# Side-chain replacements in an antibody Fv modelled against riboflavin kinase

## Starting design

The starting design is an antibody Fv that sits mainly on loops and strands of riboflavin kinase, with its heavy chain supplying most of the contacts. Numbering runs sequentially along each chain shown and follows no antibody scheme.

Target: MGGENIVLDGIVTTGSKEGAFFMSLEPYIIAMKEKLGFTPFKGTLNLKVDNQQAQNFISLLQLITIDGFKKGIKKFGEVKCYPCKIKEIPCAIIIPEFTCYGPDIAEVIAEVNLRKTLSLKDGDKITIEK

Starting Fv: VH: EVQLVESGGGLIQPGGSLRLSCAASGFFFWYYSMSWVRQAPGKGLEWVSVIFNSGRTHYADSVKGRFTISRDNSKNTLYLQMSSLRAEDTAVYYCARIFSYYFDYWGQGTMVTVSS VL: DIQMTQSPFTLSASVGDRVTITCRASQSVGDDLNWYQQKPGKAPKLLIYAASNLYSGVPSRFSGSESGTDFTLTISSLQPEDFATYYCQQFYNFPTTFGQGTKVEIK

Folding the sequences together gives this model.
Amino acid sequence: MGGENIVLDGIVTTGSKEGAFFMSLEPYIIAMKEKLGFTPFKGTLNLKVDNQQAQNFISLLQLITIDGFKKGIKKFGEVKCYPCKIKEIPCAIIIPEFTCYGPDIAEVIAEVNLRKTLSLKDGDKITIEK
Amino acid sequence: EVQLVESGGGLIQPGGSLRLSCAASGFFFWYYSMSWVRQAPGKGLEWVSVIFNSGRTHYADSVKGRFTISRDNSKNTLYLQMSSLRAEDTAVYYCARIFSYYFDYWGQGTMVTVSS
Amino acid sequence: DIQMTQSPFTLSASVGDRVTITCRASQSVGDDLNWYQQKPGKAPKLLIYAASNLYSGVPSRFSGSESGTDFTLTISSLQPEDFATYYCQQFYNFPTTFGQGTKVEIK
Repeated sequence: MGGENIVLDGIVTTGSKEGAFFMSLEPYIIAMKEKLGFTPFKGTLNLKVDNQQAQNFISLLQLITIDGFKKGIKKFGEVKCYPCKIKEIPCAIIIPEFTCYGPDIAEVIAEVNLRKTLSLKDGDKITIEK
Repeated sequence: EVQLVESGGGLIQPGGSLRLSCAASGFFFWYYSMSWVRQAPGKGLEWVSVIFNSGRTHYADSVKGRFTISRDNSKNTLYLQMSSLRAEDTAVYYCARIFSYYFDYWGQGTMVTVSS
Repeated sequence: DIQMTQSPFTLSASVGDRVTITCRASQSVGDDLNWYQQKPGKAPKLLIYAASNLYSGVPSRFSGSESGTDFTLTISSLQPEDFATYYCQQFYNFPTTFGQGTKVEIK
């Protein structure tokens, strides 16, 4: 029981405007509230992670899939969400079908602004828990 | 280094079947969506099919119902099962890795020739 | 489906020339337009993504621009290794589609 706390260590890195844009799209927001239990803050916390540690950690998490949608003729892809916690704050690691990052970046969403709430800056170390 | 190596091409008669494979290495295959793109001799590039990192698939109309894209993440391998082959399917078949909205890495291709 | 029309189909040029290749989309694709280079017997390589962004490792003599549904690839000073076929691609919608290609030949 106690030895089952697998974690993912990461280093806070600069996010992109694309994360904030995608978290502003209403079909995603509505589905995330329904399936994850929170309305995501319009932005992501991006963490530089070890690829193998990340793969191992994510393999232990529940997968929740957020459906894609159309806006005009443009299709927006599905988003895989993996519920987790940072300092007891409910979060999810996301992997979109059209991801703009490699597997060495963990994109994290939460209801709150994690940078502000946890006083994080680029280069700070943080740990994601199941 | 990222590598994509296609295999399984060859000479086949119309109506026949082939399975193409694309062996991936140097990256975490499960994380990426993958595509097949073909090029008829002396012609341009034609997208064939995609399989997303979610497992969802999509096909060009010219191959829908005849080709099946699949992946085995435990073997780091992308597949294209082709059936009911026609002369117009003659092409070099490339596997390509999707990043964002573009193909960032391509294999060297495998040749499929459909001829009597 | 979104048609991509390239011009010219063939272009003869000398080393040092400024080369311009045009691609027109049959409808709006935003900036989801890519440029690839292909040499004979080789797979394509990405040059430009999202209309104007230079892919990592691509020489700065390559650039991309857009105006409405018209997209341009420019090689500011052609080098011997630039003789190849160039393809545009829209990745705005499925099916993702390519232009017919522009072959840049030595004069």

CDR-H1 lays aromatic rings against target N51, Q52, Q55, I95 and P103. CDR-H2 meets the acidic target residues E78 and E97, while CDR-H3 follows the loop from F98 to Y101. The light chain touches target F98 and the I73–K74 segment. All structures and outcomes here are computed, with each prediction judged at the interface, and none is measured.

## Heavy-chain F52L

Predicted binding is weaker than for the starting design. Heavy-chain F52, in CDR-H2, lies against target E97 and F98, and leucine may be too small to cover that surface. The mutant cannot be placed reliably, so its contacts are unknown.

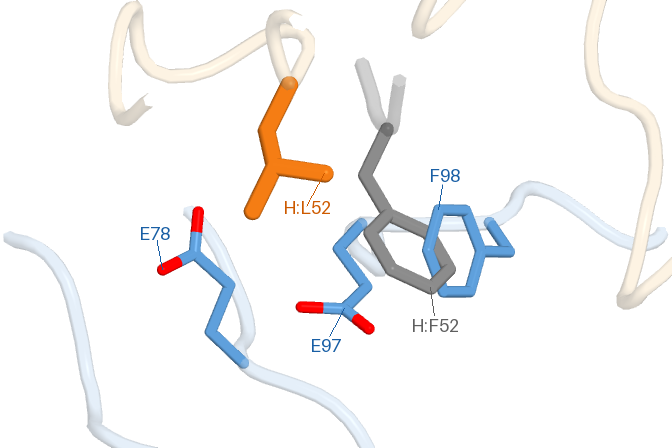
Heavy-chain F52L near target E78, E97 and F98, with the old side chain gray, the new one orange and target residues blue, as in all close-ups. Each close-up shows one of several predicted models, with close polar atoms joined by dashes; the text follows the consensus of the predictions, so the two can differ.

## Light-chain Y92F

The mutant scores about level with the starting design and is not kept. Either ring at this CDR-L3 position rests on target I73 and K74, suggesting that the hydroxyl adds little in this setting.

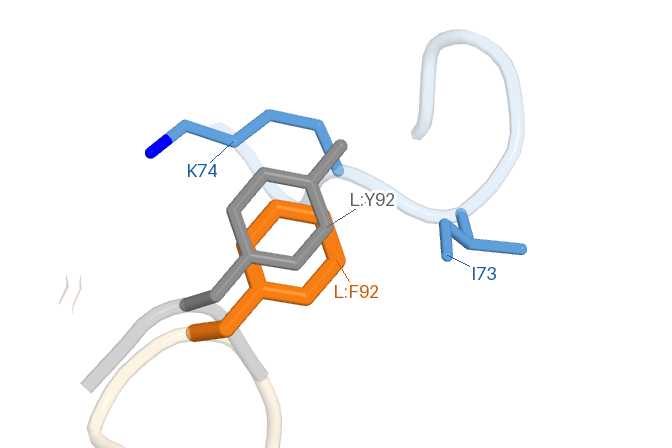
Light-chain Y92F with target I73 and K74.

## Light-chain T96W

The modelled interface deteriorates. Light-chain T96, in CDR-L3, has no consistent contact to lose, and the mutant's placement is uncertain. The bulky indole may fit poorly into the loop as it stands.

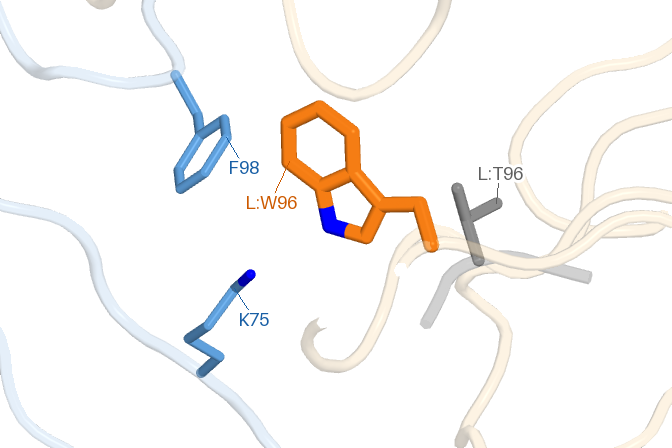
Light-chain T96W with target K75 and F98.

## Light-chain F91S

Predicted binding is much weaker, and no dependable arrangement of the complex emerges. Light-chain F91 only grazes target F98, too little to explain the drop. Its ring may support CDR-L3 in a way that small, polar serine cannot.

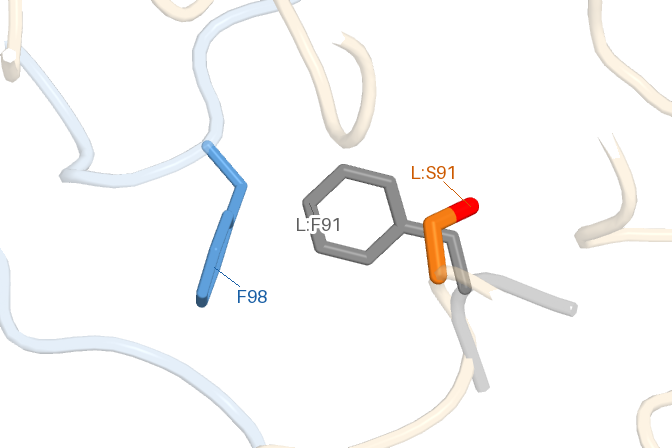
Light-chain F91S with target F98.

## Heavy-chain S54H

This mutant scores far below the starting design. Heavy-chain S54 hydrogen-bonds to target E97 from CDR-H2. The larger histidine plausibly cannot make that bond in the same space, although the model is too uncertain to show this.

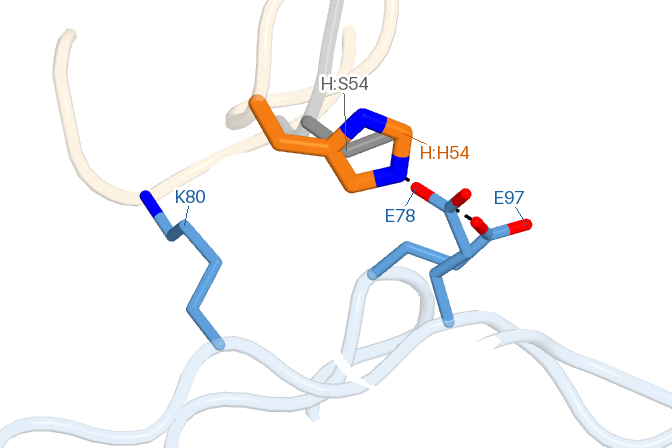
Heavy-chain S54H with target E78, K80 and E97.

## Light-chain N93D

Predicted binding is essentially unchanged, and the replacement is not retained. Light-chain N93, in CDR-L3, hydrogen-bonds to the backbone of target I73, whereas aspartate forms salt bridges with target K70 and K75. The gain and loss appear to cancel, perhaps because exposed charges are already well solvated.

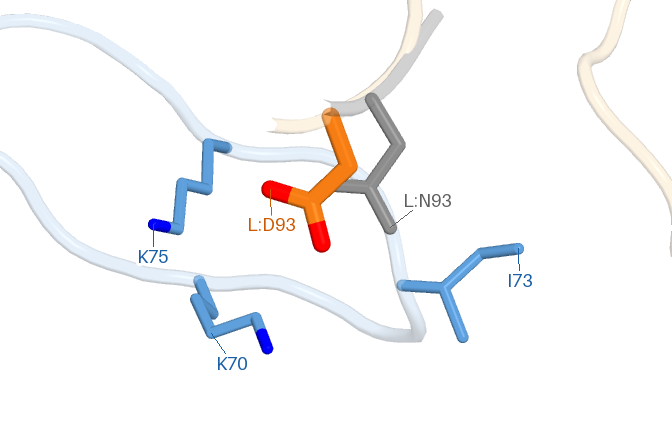
Light-chain N93D with target K70, I73 and K75.

## Light-chain Y92R

The modelled interface deteriorates, and the Fv's position becomes doubtful. Tyrosine and phenylalanine both lie against target I73 and K74. Arginine removes the ring and would bring positive charge near a lysine, either of which could be costly.

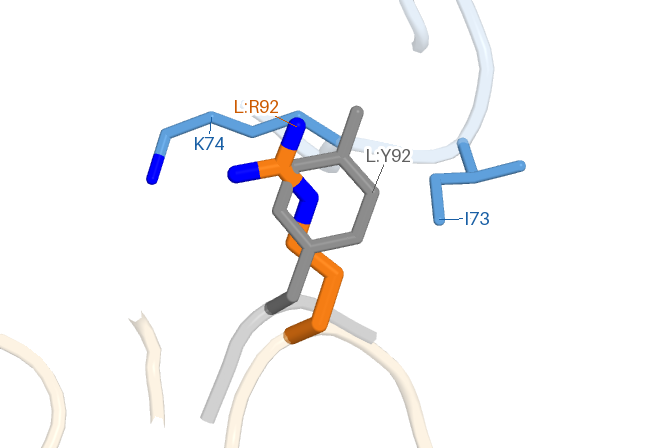
Light-chain Y92R with target I73 and K74.

## Heavy-chain Y31F

The modelled interface holds about steady, so tyrosine stays. Phenylalanine keeps this CDR-H1 position against target I95, T99, Y101, G102 and P103, but loses the hydrogen bonds to T99 and the Y101–G102 backbone. The ring seems to matter more than its hydroxyl.

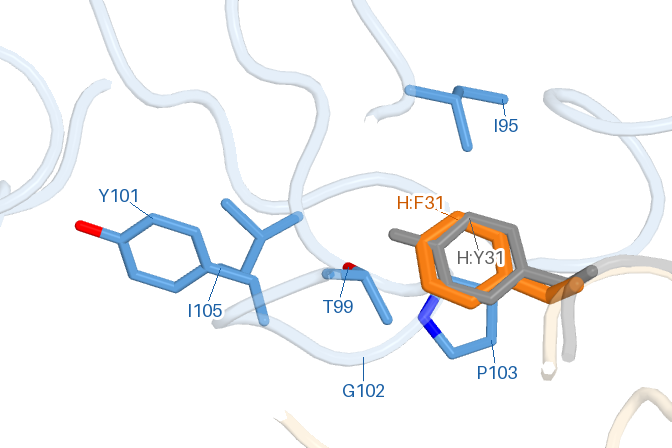
Heavy-chain Y31F with target I95, T99, Y101, G102, P103 and I105.

## Heavy-chain F52L + light-chain T96W

The pair scores below the starting design, as each replacement does alone. It removes the ring beside target E97 and F98 while enlarging a CDR-L3 residue that had no stable contact. With no trustworthy model, there is no sign that either compensates for the other.

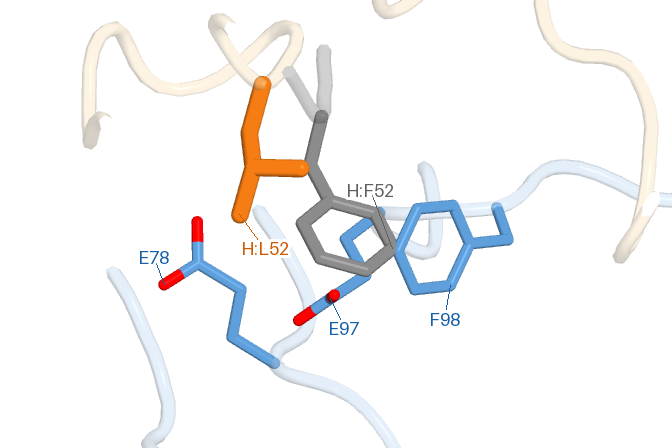
Heavy-chain F52L, from the paired mutant, with target E78, E97 and F98.

## Light-chain P95I

Predicted binding is stronger, making this the best design so far. Neither proline nor isoleucine consistently touches the target, but their CDR-L3 neighbours gain contacts. The light-chain Y92 backbone hydrogen-bonds to target K74, light-chain N93 bonds to the backbone of target K75, and light-chain F94 leans on that same lysine. Removing proline's backbone constraint probably lets the loop settle against this strand.

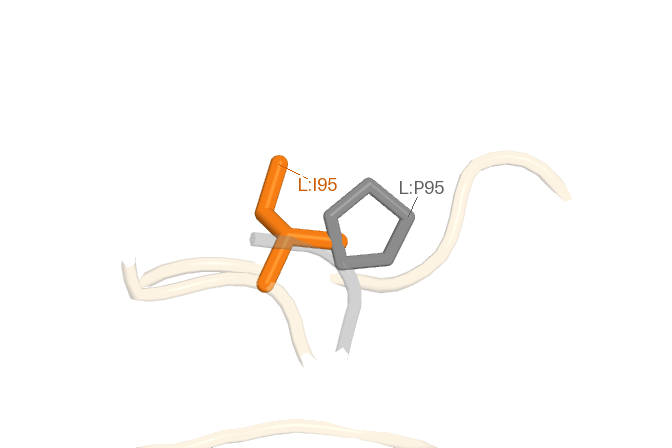
Light-chain P95I, with no target residue near enough to be drawn.

## Heavy-chain F28W + F52H

Predicted binding is much weaker than for the best design so far. Heavy-chain F28, in CDR-H1, covers target N51, Q52, Q55 and P103, and heavy-chain F52 covers E97 and F98. Tryptophan may crowd the first site, and histidine may be too polar for the second. The mutant has no reliable placement, and the two effects cannot be separated.

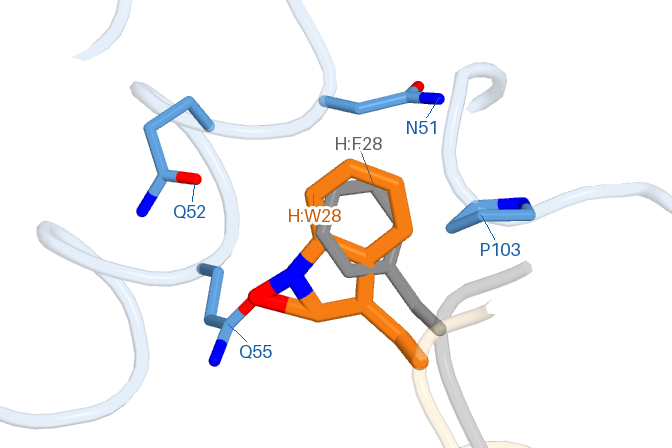
Heavy-chain F28W with target N51, Q52, Q55 and P103.

## Light-chain D31N + T96W

The modelled interface improves, and both replacements are carried forward with P95I. Light-chain position 31, in CDR-L1, has no steady contact before or after, while the new light-chain W96 reaches target F98. Light-chain Y92 gains a hydrogen bond to the target I73 backbone but loses its hold on K74, and heavy-chain Y31 loses its bond to target T99.

Since T96W scores below the starting design when made alone, context evidently matters. P95I may have made room for the indole, but D31N is never tested separately, so neither new replacement can take the credit.

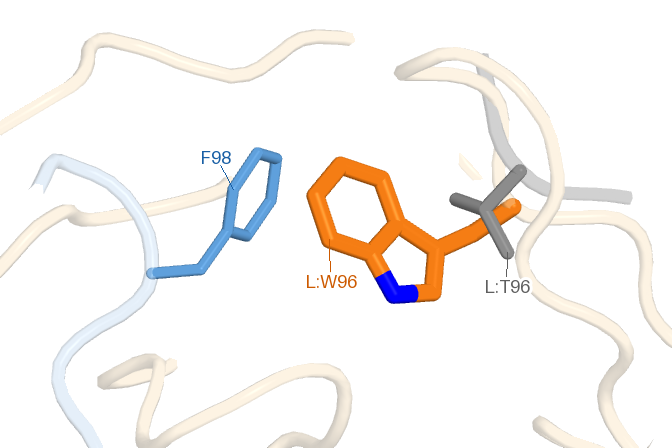
Light-chain T96W with target F98.

## Heavy-chain R56D

The mutant scores far below the best design so far. Heavy-chain R56, in CDR-H2, lies along target E78 and forms salt bridges with E78 and E97. Aspartate loses these and puts negative charge close to E97, so repulsion likely compounds the lost attraction. Light-chain F94 also loses contact with target G77.

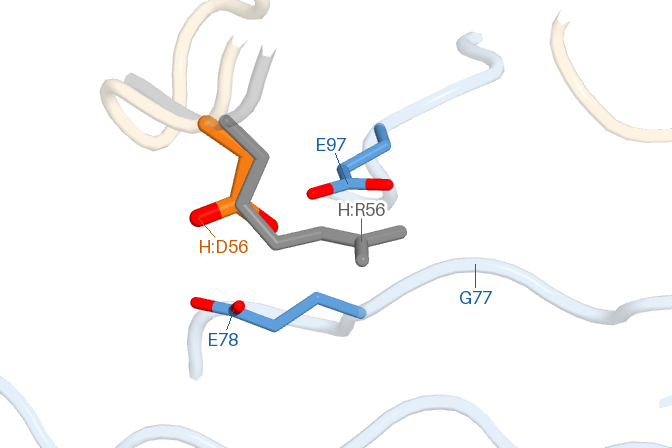
Heavy-chain R56D with target G77, E78 and E97.

## Heavy-chain Y32F

Predicted binding stays about the same, and the replacement is set aside. Both rings rest on target P103 from CDR-H1, a nonpolar contact that apparently needs no hydroxyl.

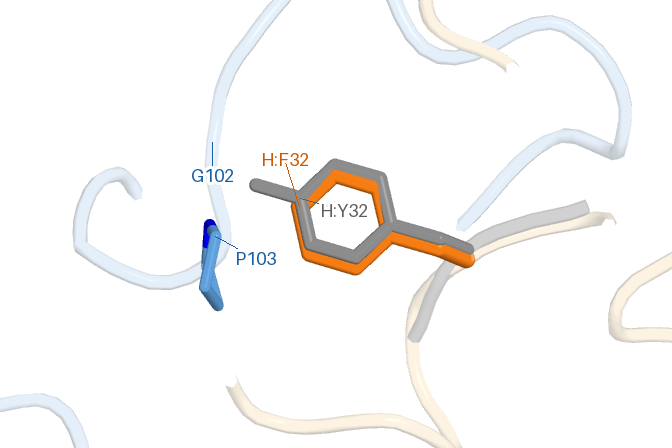
Heavy-chain Y32F with target G102 and P103.

## Light-chain Y92F with P95I + D31N + T96W in place

The mutant scores above the best design so far and succeeds it. Here light-chain Y92 touches target I73 and hydrogen-bonds to its backbone. Phenylalanine gives up that bond but lies against both I73 and K74. The same replacement is neutral in the starting design, where tyrosine already reaches both, so the benefit may come from recovering the K74 contact.

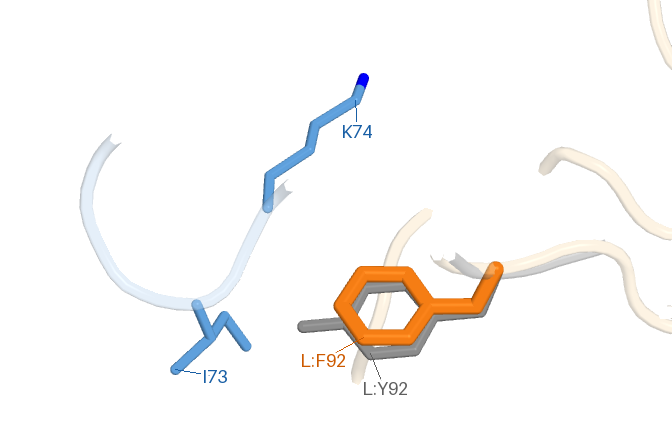
Light-chain Y92F in the altered light chain, with target I73 and K74.

## Light-chain V29F + N93D

The modelled interface deteriorates. Light-chain V29, in CDR-L1, brushes target I73, whereas phenylalanine makes no lasting contact. Light-chain D93 forms a salt bridge with target K75 but lacks asparagine's contact with K74 and its bonds to the I73 and K75 backbone. Light-chain F94 also loses target F76. N93D alone is neutral in the starting design, so the cause could be V29F, the greater role asparagine now plays, or both.

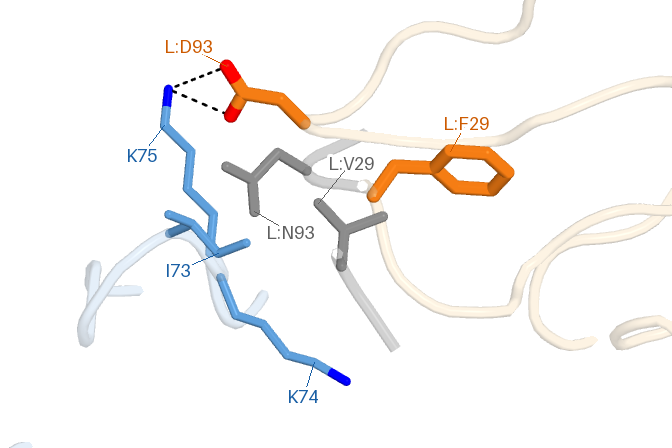
Light-chain V29F + N93D with target I73, K74 and K75.

## Heavy-chain S100R

Predicted binding is stronger, and the replacement is kept. At this CDR-H3 position, serine and arginine make the same backbone-to-backbone hydrogen bond with target T99. Arginine also runs alongside target C100 and forms a salt bridge with E18, on a helix. Its length and charge appear to extend the interface while preserving the existing bond.

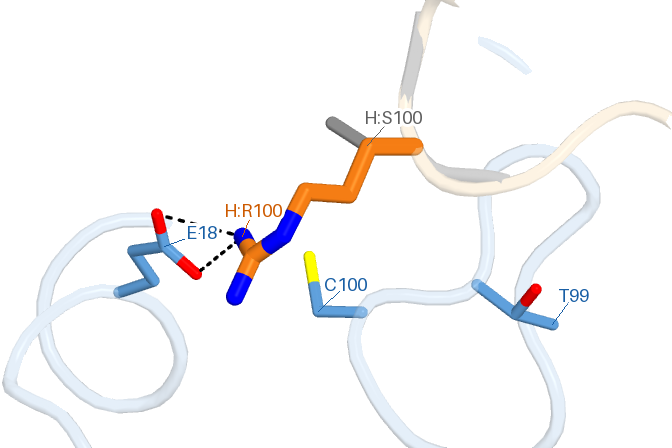
Heavy-chain S100R with target E18, T99 and C100.

## Final design

The best design overall carries heavy-chain S100R and light-chain D31N + Y92F + P95I + T96W. It scores far above the starting design, and its interface is predicted with confidence.

Final Fv: VH: EVQLVESGGGLIQPGGSLRLSCAASGFFFWYYSMSWVRQAPGKGLEWVSVIFNSGRTHYADSVKGRFTISRDNSKNTLYLQMSSLRAEDTAVYYCARIFRYYFDYWGQGTMVTVSS VL: DIQMTQSPFTLSASVGDRVTITCRASQSVGNDLNWYQQKPGKAPKLLIYAASNLYSGVPSRFSGSESGTDFTLTISSLQPEDFATYYCQQFFNFIWTFGQGTKVEIK

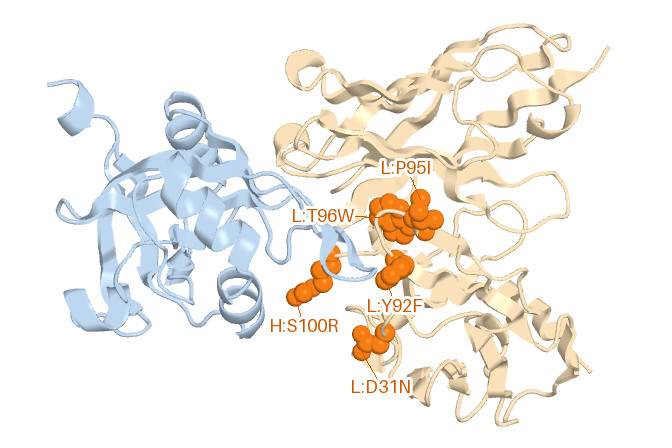
The whole final complex, with the target pale blue, the Fv pale orange and side chains that differ from the start as orange spheres.

## What the predictions favor against this target

At the target's acidic residues, the predictions favor arginine at heavy-chain 56, facing E78 and E97, and at heavy-chain 100, facing E18. A small hydrogen-bonding serine at heavy-chain 54 also suits E97.

Aromatic rings carry much of the remaining interface. Heavy-chain F52 and Y101 and light-chain F91, F94 and W96 surround target F98. Heavy-chain 28, 31 and 32 meet target P103, with hydroxyls apparently optional at 31 and 32. Along target I73–K75, the models prefer light-chain F92 and I95, with N93 bonding to the backbone. Light-chain W96 is favored only in the company of I95 and N31.

The predictions argue against negative charge at heavy-chain 56, histidine at heavy-chain 54, and loss of the phenyl ring at heavy-chain 52 or light-chain 91. Arginine is disfavored at light-chain 92, and aspartate at light-chain 93 brings no predicted gain despite the nearby target lysines.